# Recognising a mixed polar and nonpolar site on a cotton formate–tetrahydrofolate ligase

A surface that mixes hydrocarbon with charge asks a binder to cover nonpolar side chains without stranding the polar groups beside them. This site, on formate–tetrahydrofolate ligase from *Gossypium arboreum*, sets leucines and alanines among glutamate, arginine and lysine on short helices and neighbouring loops. The binder is an antibody Fv.

Target, possibly one domain of the enzyme: MLLKDLYDVNPVKRVQVSRNSHGQPVGSEARLLAGYLGIIARNANMLPINYESWHQMPDSNKNQALDNIKERFTLEVSDDYIKKALGKKWSLERP

Starting antibody: VH: EVKLQESGPSLVKPSQTLSLTCSVTGDSGGSGLWSWIRQFPGNRLEYMGFVTQYGYVEYNPSLKSRISITRDTSKNQYYLDLNSVTTEDTAVYYCANDGLDYWGQGTTVTVSS VL: DIELTQSPATLSVTPGNSVSISCRASQSLDEDFYPILVFWYQQKSHESPRLLIKYASTLESGIPSRFSGSGSGTDFTLSINSVETEDLAVYFCQQWSFTPSTFGGGTKLEIK

Co-folded model of the target and the binder:
Amino acid sequence: MLLKDLYDVNPVKRVQVSRNSHGQPVGSEARLLAGYLGIIARNANMLPINYESWHQMPDSNKNQALDNIKERFTLEVSDDYIKKALGKKWSLERP
Amino acid sequence: EVKLQESGPSLVKPSQTLSLTCSVTGDSGGSGLWSWIRQFPGNRLEYMGFVTQYGYVEYNPSLKSRISITRDTSKNQYYLDLNSVTTEDTAVYYCANDGLDYWGQGTTVTVSS
Amino acid sequence: DIELTQSPATLSVTPGNSVSISCRASQSLDEDFYPILVFWYQQKSHESPRLLIKYASTLESGIPSRFSGSGSGTDFTLSINSVETEDLAVYFCQQWSFTPSTFGGGTKLEIK
Repeated sequence: MLLKDLYDVNPVKRVQVSRNSHGQPVGSEARLLAGYLGIIARNANMLPINYESWHQMPDSNKNQALDNIKERFTLEVSDDYIKKALGKKWSLERP
Repeated sequence: EVKLQESGPSLVKPSQTLSLTCSVTGDSGGSGLWSWIRQFPGNRLEYMGFVTQYGYVEYNPSLKSRISITRDTSKNQYYLDLNSVTTEDTAVYYCANDGLDYWGQGTTVTVSS
Repeated sequence: DIELTQSPATLSVTPGNSVSISCRASQSLDEDFYPILVFWYQQKSHESPRLLIKYASTLESGIPSRFSGSGSGTDFTLSINSVETEDLAVYFCQQWSFTPSTFGGGTKLEIK
């Protein structure tokens, strides 16, 4: 199954992500998560590219992306922490 | 300790499919990410893609239409298929595990008529 | 794709001296959510690469403490304190923050 197809599939089991002493994702699962955040950030149907900044992106779009990620990964960090990481990737996908 | 070994043909003709096998022995901790990387003449490294223990794959977009990475969990083997090869695909091909902590010895593949 | 530019391309050093190898990214690799996904590898002649440094600054188990990594943003450094003759190799950086993962062009360390 391609990593991009995870977006469309309701997984039976969430990916468990290991963390370092600072609470940051590490290991193979962190690499998978980084790739998936990039896929979500490039999904213009979920996160349109016509906003000037991540701050201007509607909360409904951000929350939809967040829910998609949390359905597929077990993360023990705040919603805002995930949104910040996603926003950084989204901003870099815009020319 | 994990050991990886690449195997497959050393010579492939243009337009054919390059097929390689990575055989894994030892205990990787039951998890990980299995990668294919190639090294061109002149030392340049290219990350080709990976498959995870969950069955997810991701490919380098430059190869996306030509590449397939698969696994056989019963044999503890990982496979690379690269379609429609050209002489520019001549390289040393490595498999690697879990953040690239463990690399195979590499196998040299030459694409030539 | 993120371009990683390594410098110098070749470095010649007398054993016992210290060296630094630079890796510059085409855009910032800083992250708060996860550690900086930058890695350093050593490749000796006729061998496969060996992981030295993970997450920009964490020494891999079994690697001598004379190796260290540092940096953030776009600028990353591999340092070798008191170079030994067995350190003759090509050194590569890698980023995994953005798809596809990419490698630097390599730095050849020569021993005088």

Antibody residues carry HC or LC for the heavy or light chain and are numbered sequentially along each; unprefixed residues belong to the target. All structures, and every gain or loss in binding, are computed estimates rather than measurements. Each design is compared with the working design, the best so far.

## Design 1: HC G32N, HC Y56F and LC L37Q

In the starting antibody, HC G32 grazes S28, HC Y56 lies against M1 and L6, and LC L37 hardly reaches A34. With the three replacements, predicted binding is improved, and this becomes the working design.

HC N32 hydrogen-bonds to E29, LC Q37 hydrogen-bonds to R31, and HC F56 adds L32 to its nonpolar neighbours. Amides meeting charges and a plain ring meeting leucines are all plausible gains, though their shares cannot be separated.

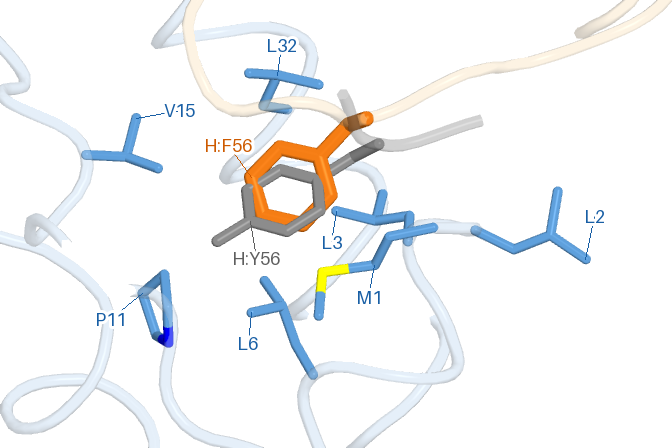
HC Y56F near M1, L6 and L32, with the old side chain gray, the new one orange and target residues blue. In every panel, a dashed line is a polar contact in that particular model; the text follows the consensus of the predictions, so the two can differ.

## Design 2: LC Y34L and LC V38L

LC Y34 rests on P25, A30 and A34, while LC V38 has no lasting target contact. Predicted affinity rises, and both replacements are carried forward.

LC L34 keeps the tyrosine's partners and adds R31. Nearby, LC Q37 settles against R31 and LC Y55 hydrogen-bonds to the G27 backbone. The smaller leucine may let this region fit more closely. LC L38 stays off the target, but could help indirectly.

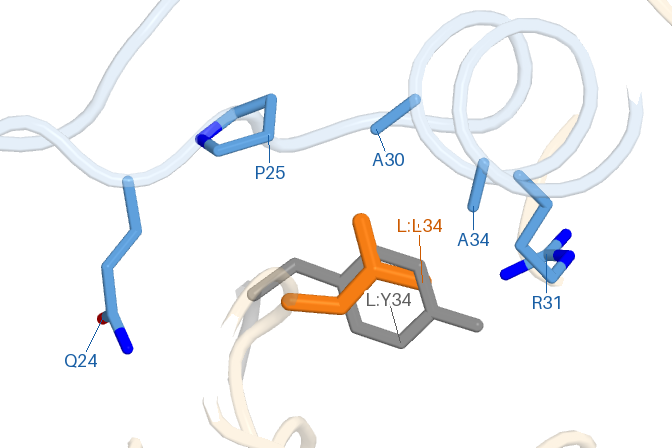
LC Y34L among P25, A30, R31 and A34.

## Design 3: LC P35S

LC P35 sits against Q24 in a target loop. With serine here, predicted binding is reduced.

LC S35 forms hydrogen bonds to N20 and Q24, but LC L34 loses P25. Proline restricts the backbone and may hold its neighbour in place, a service that the new bonds apparently do not repay.

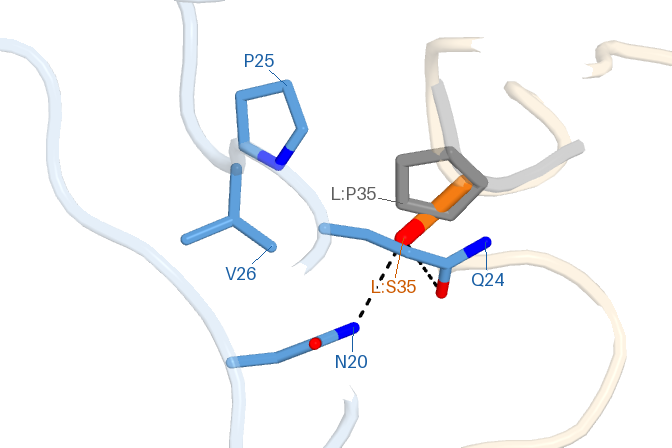
LC P35S beside N20, Q24 and P25.

## Design 4: HC T52D and HC G55V

HC T52 brushes L32, and HC G55 shares a main-chain hydrogen bond with M1. Predicted affinity falls sharply, and no reliable bound arrangement emerges.

There are thus no new contacts to interpret. Aspartate would bring charge near a leucine, and valine may not tolerate the backbone angles open to glycine; either could be responsible.

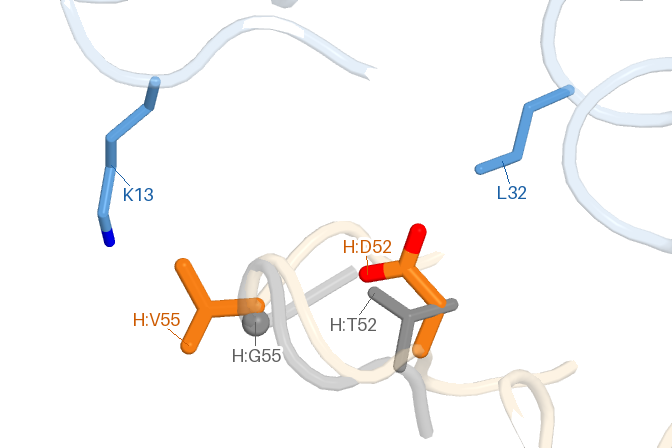
HC G55V and HC T52D, with K13 and L32.

## Design 5: HC N32T, HC Y54Q and LC F33A

HC N32 bonds to E29. HC Y54 touches V15 and E29 and bonds to the Q16 backbone. LC F33 nestles among P25, L33, A34, L37, Y81, I82 and A85. Predicted binding is greatly reduced, leaving the antibody's placement uncertain.

Cutting LC F33 down to a methyl group would vacate a broad hydrophobic pocket. That is a likely cost, although the heavy-chain replacements may also contribute.

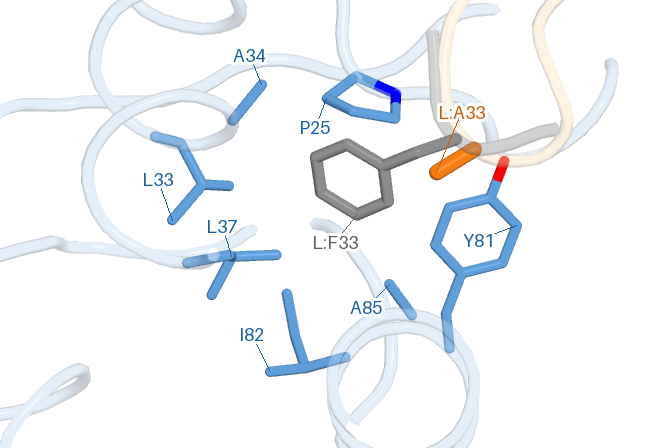
LC F33A laid onto the working design's pose, among P25, L33, L37, Y81 and I82.

## Design 6: LC D32E and LC F39D

LC D32 forms a salt bridge with K88 and a backbone hydrogen bond to Y81; LC F39 just reaches R31. The pair brings a large fall in predicted affinity.

Yet LC E32 pairs with both K84 and K88, and LC D39 with R31. Meanwhile, LC F33 loses A34 and its backbone bond to Y81. The added salt bridges may not cover the cost of disturbing this ring and stripping water from a new charge.

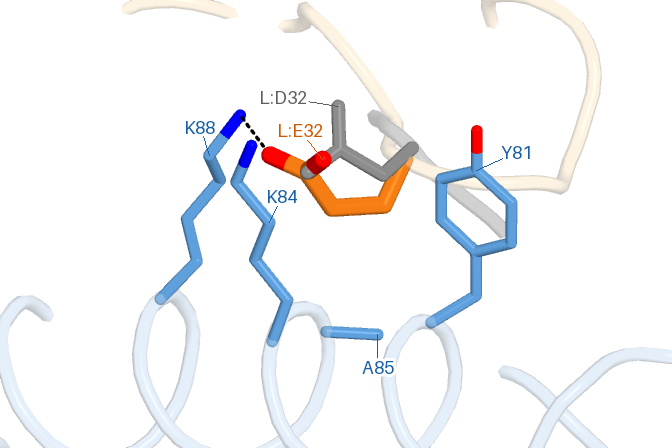
LC D32E near Y81, K84 and K88, with the old binder laid onto the new pose.

## Design 7: HC L33T

HC L33 leans on S28, a small polar helix residue. Threonine raises predicted affinity and joins the working design.

HC T33 preserves the contact and adds a hydrogen bond to S28. As the only replacement, it earns the credit, probably because its hydroxyl offers serine a partner that leucine cannot.

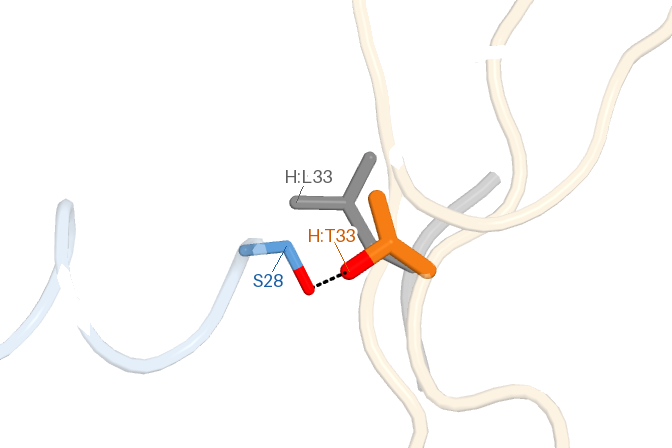
HC L33T next to S28.

## Design 8: LC P35L

The proline against Q24, LC P35, now gives way to a larger nonpolar residue. Predicted affinity falls.

LC L35 still touches Q24, and LC E31 gains a salt bridge with K89. However, LC D32 loses its bond to Y81, and LC L34 parts from P25, as it does with serine. This again suggests that proline matters for loop shape.

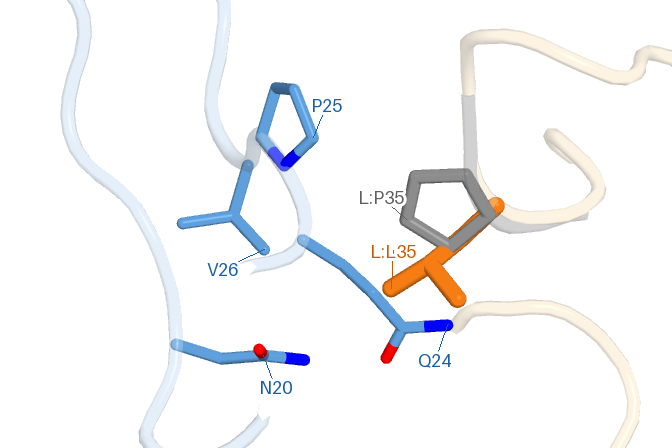
LC P35L beside N20, Q24 and P25.

## Design 9: HC F56Y and LC P35G

HC F56 is surrounded by M1, L2, L3, L6 and L32, and LC P35 meets Q24. Together, these replacements strongly reduce predicted binding.

HC Y56 lacks the L2 and L3 contacts, and LC G35 scarcely reaches Q24. LC L34 again loses P25, while LC Q37 packing on R31 and the LC Y55 bond to G27 disappear. A looser light-chain loop and a hydroxyl in nonpolar surroundings may both count.

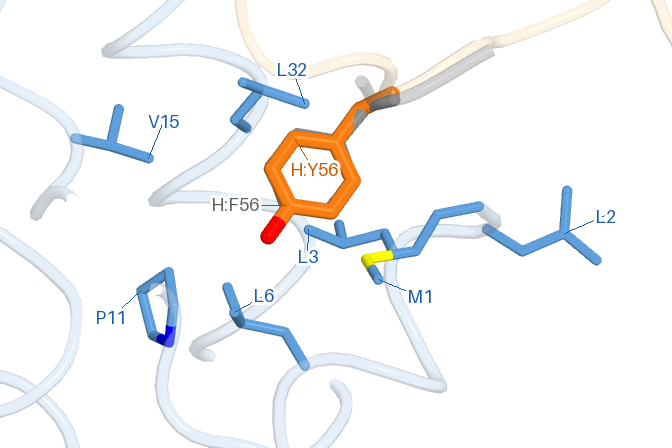
HC F56Y among M1, L2, L3, L6 and L32.

## Design 10: HC N32H, HC Y54W and LC Q37D

HC N32 and LC Q37 each touch and hydrogen-bond to a charged residue, E29 and R31 respectively. HC Y54 lies on K13 and V15 and bonds to the Q16 backbone. Predicted affinity drops steeply.

HC H32 retains the E29 bond, HC W54 bonds to the K13 backbone and touches V15, E29 and L32, and LC D37 forms a salt bridge with R31. These reasonable-looking contacts do not explain the loss.

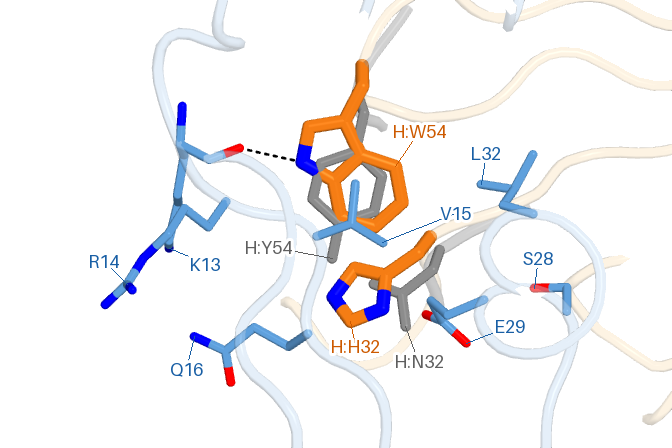
HC Y54W and HC N32H near K13, V15, Q16 and E29.

## Design 11: LC Q37H and LC Y55Q

LC Q37 bonds to R31, while LC Y55 covers V26 and bonds to the G27 backbone. Here predicted binding is much reduced.

LC H37 touches R31 without a hydrogen bond, and LC Q55 makes no persistent contact. Glutamine probably lacks the reach and flat face of tyrosine, though the loss at R31 could matter as well.

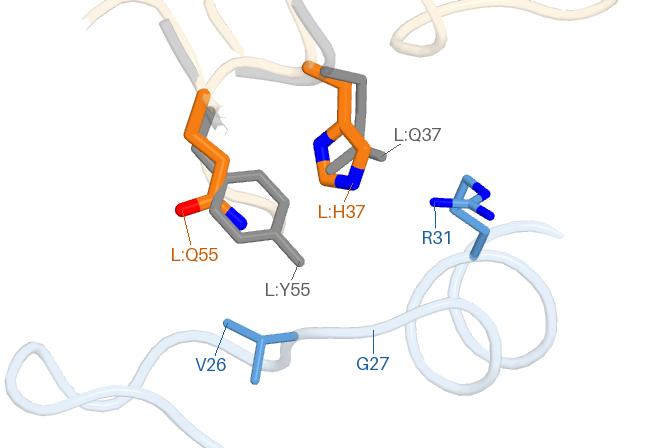
LC Q37H and LC Y55Q, with V26, G27 and R31.

## Design 12: HC T33L, HC Y54F and HC F56Q

HC T33 bonds to S28, HC Y54 bonds to the Q16 backbone, and HC F56 contacts the target's N-terminal residues and L32. The result is a large reduction in predicted binding.

The antibody shifts, putting HC L33 on R31 and L32, HC F54 near V15, L32, Y36, R72 and F73, and HC Q56 against Y36. Bonds to E29 and M1 are also lost. Removing both hydroxyls and a hydrophobic ring may leave too little to fix the heavy chain in position.

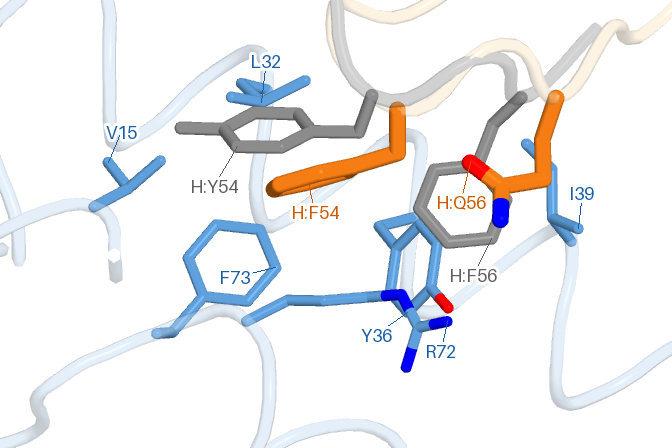
HC Y54F and HC F56Q near V15, L32, Y36 and F73, with the old binder laid onto the new pose.

## Design 13: LC L34P

LC L34 fits between P25, A30, R31 and A34. Proline alone makes predicted affinity fall greatly, and the complex cannot be modelled with confidence.

Proline has less reach than leucine and no backbone NH. Directly before LC P35, it probably also distorts the loop that presents LC F33.

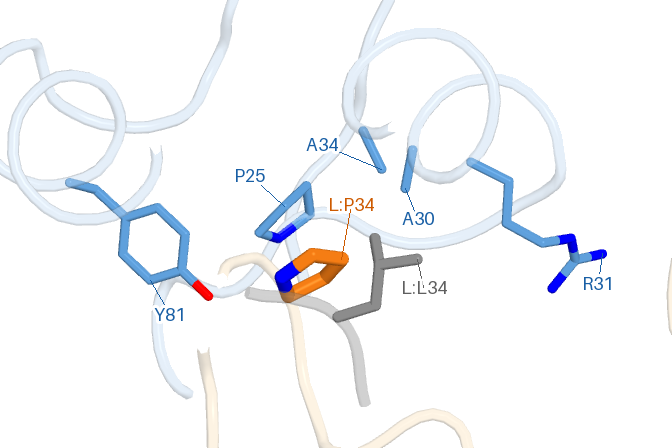
LC L34P among P25, A30, R31 and A34.

## Design 14: HC F56P, HC D98N and LC Y55K

HC F56 occupies the leucine-rich patch, HC D98 skims S28, and LC Y55 engages V26 and G27. Predicted binding is severely reduced, with no dependable binding geometry.

The design removes an aromatic contact from each chain, and proline might disrupt the neighbouring HC V57 backbone bond to M1. The effect of HC D98N cannot be separated out.

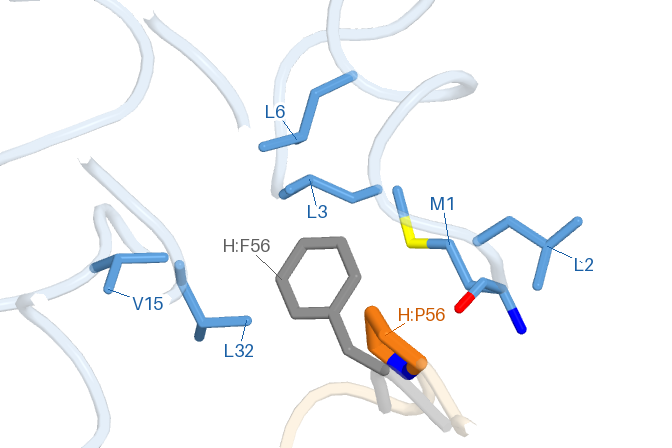
HC F56P laid onto the working design's pose, near M1, L3, L6 and L32.

## Design 15: LC D32N and LC F39L

LC D32 pairs with K88 and bonds to Y81 through the backbone, while LC F39 lies at the edge of R31. These replacements lower predicted affinity.

Neutral LC N32 only brushes Y81 and K88, LC L39 is out of steady contact, and LC Q37 no longer packs against R31. The missing salt bridge may contribute, but charge alone seems insufficient, since the design with glutamate here also loses ground.

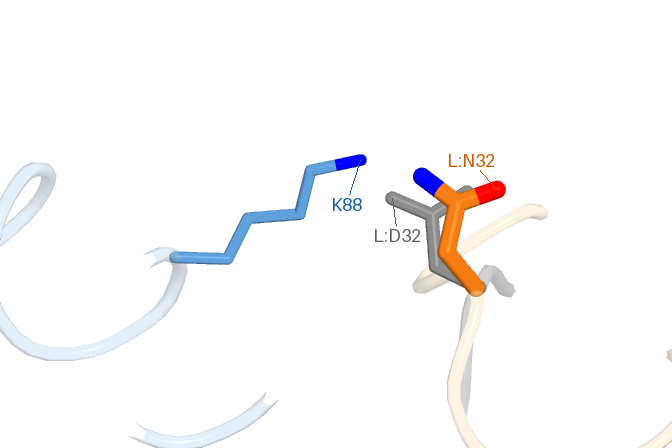
LC D32N facing K88.

## Design 16: LC L34R

Arginine takes the place of LC L34, which touches P25, A30, R31 and A34. Predicted binding is reduced by a wide margin.

LC R34 keeps the alanine contacts but loses P25 and brings positive charge close to R31. LC Q37 lets go of R31, and LC Y55 loses its G27 bond. Repulsion and crowding probably unsettle the surrounding network.

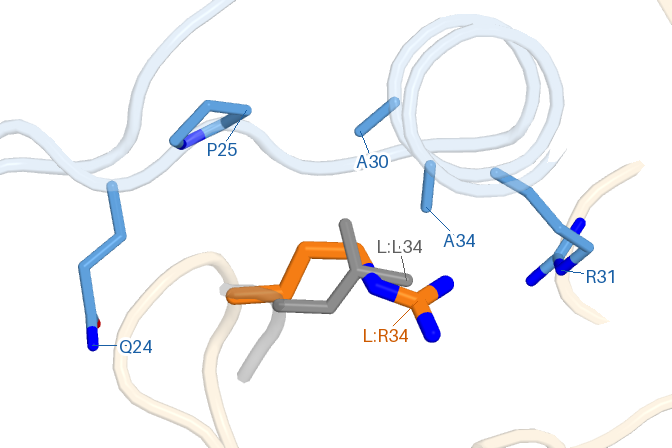
LC L34R near P25, A30, R31 and A34.

## Design 17: HC V57I, LC P35Y and LC Y55M

HC V57 bonds main chain to main chain with M1, LC P35 touches Q24, and LC Y55 meets V26 and G27. Predicted affinity falls heavily, and no convincing complex results.

Isoleucine could in principle keep the backbone bond. Suspicion rests more on losing the proline and the tyrosine, in line with earlier designs, but no cause is isolated.

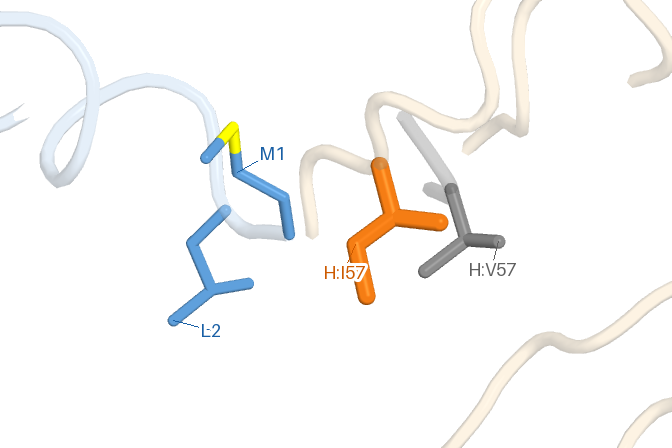
HC V57I beside M1 and L2.

## Design 18: HC N32G, HC F56Y and LC Q37L

HC N32 bonds to E29, HC F56 sits among M1 and the leucines, and LC Q37 bonds to R31. Restoring all three starting residues greatly reduces predicted binding.

HC G32 hardly contacts E29, HC Y56 loses L6, and LC L37 touches R31 without bonding. R31 finds other partners in HC E58, LC W96 and LC T99, apparently without compensating. The result supports the first design's replacements as a group.

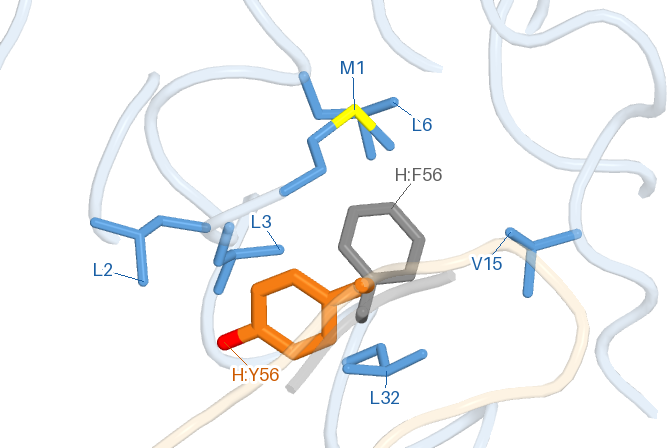
HC F56Y with M1, L2, L3, L6 and L32.

## What the site asks of a binder

Design 7 is the best overall, carrying HC G32N, HC L33T, HC Y56F, LC Y34L, LC L37Q and LC V38L. Its predicted binding is greatly improved over the start, although the modelled interface is only moderately certain.

Final antibody: VH: EVKLQESGPSLVKPSQTLSLTCSVTGDSGGSNTWSWIRQFPGNRLEYMGFVTQYGFVEYNPSLKSRISITRDTSKNQYYLDLNSVTTEDTAVYYCANDGLDYWGQGTTVTVSS VL: DIELTQSPATLSVTPGNSVSISCRASQSLDEDFLPIQLFWYQQKSHESPRLLIKYASTLESGIPSRFSGSGSGTDFTLSINSVETEDLAVYFCQQWSFTPSTFGGGTKLEIK

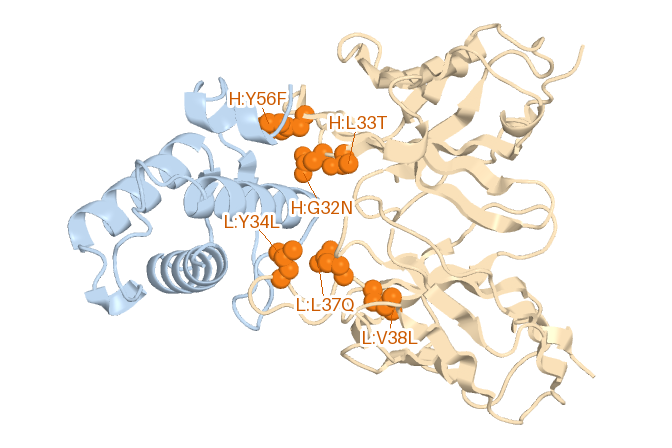
The whole final complex, with the target pale blue, the binder pale orange and side chains that differ from the start as orange spheres.

The predictions favor nonpolar side chains on the hydrophobic patches: LC F33 in the pocket lined by L33, L37, Y81 and I82, LC L34 over P25, A30 and A34, and HC F56 among M1, L3, L6 and L32. Between them, they favor small or medium neutral polar partners, with HC T33 for S28, HC N32 for E29 and LC Q37 for R31.

At the edges, the favored design keeps LC D32 opposite K88, and the tyrosines HC Y54 and LC Y55, which combine packing with bonds to the target backbone. It also keeps LC P35, probably for loop shape, and the HC V57 backbone bond to M1. Single replacements give the clearest evidence for HC T33, LC L34 and LC P35; the other preferences rest on grouped changes or contacts.

The predictions argue against arginine or proline at LC position 34, against replacing LC P35, and against combinations that strip out the aromatic contacts. Designs that aim an aspartate at R31 also fare poorly, so an extra salt bridge is no reason to give up a close fit.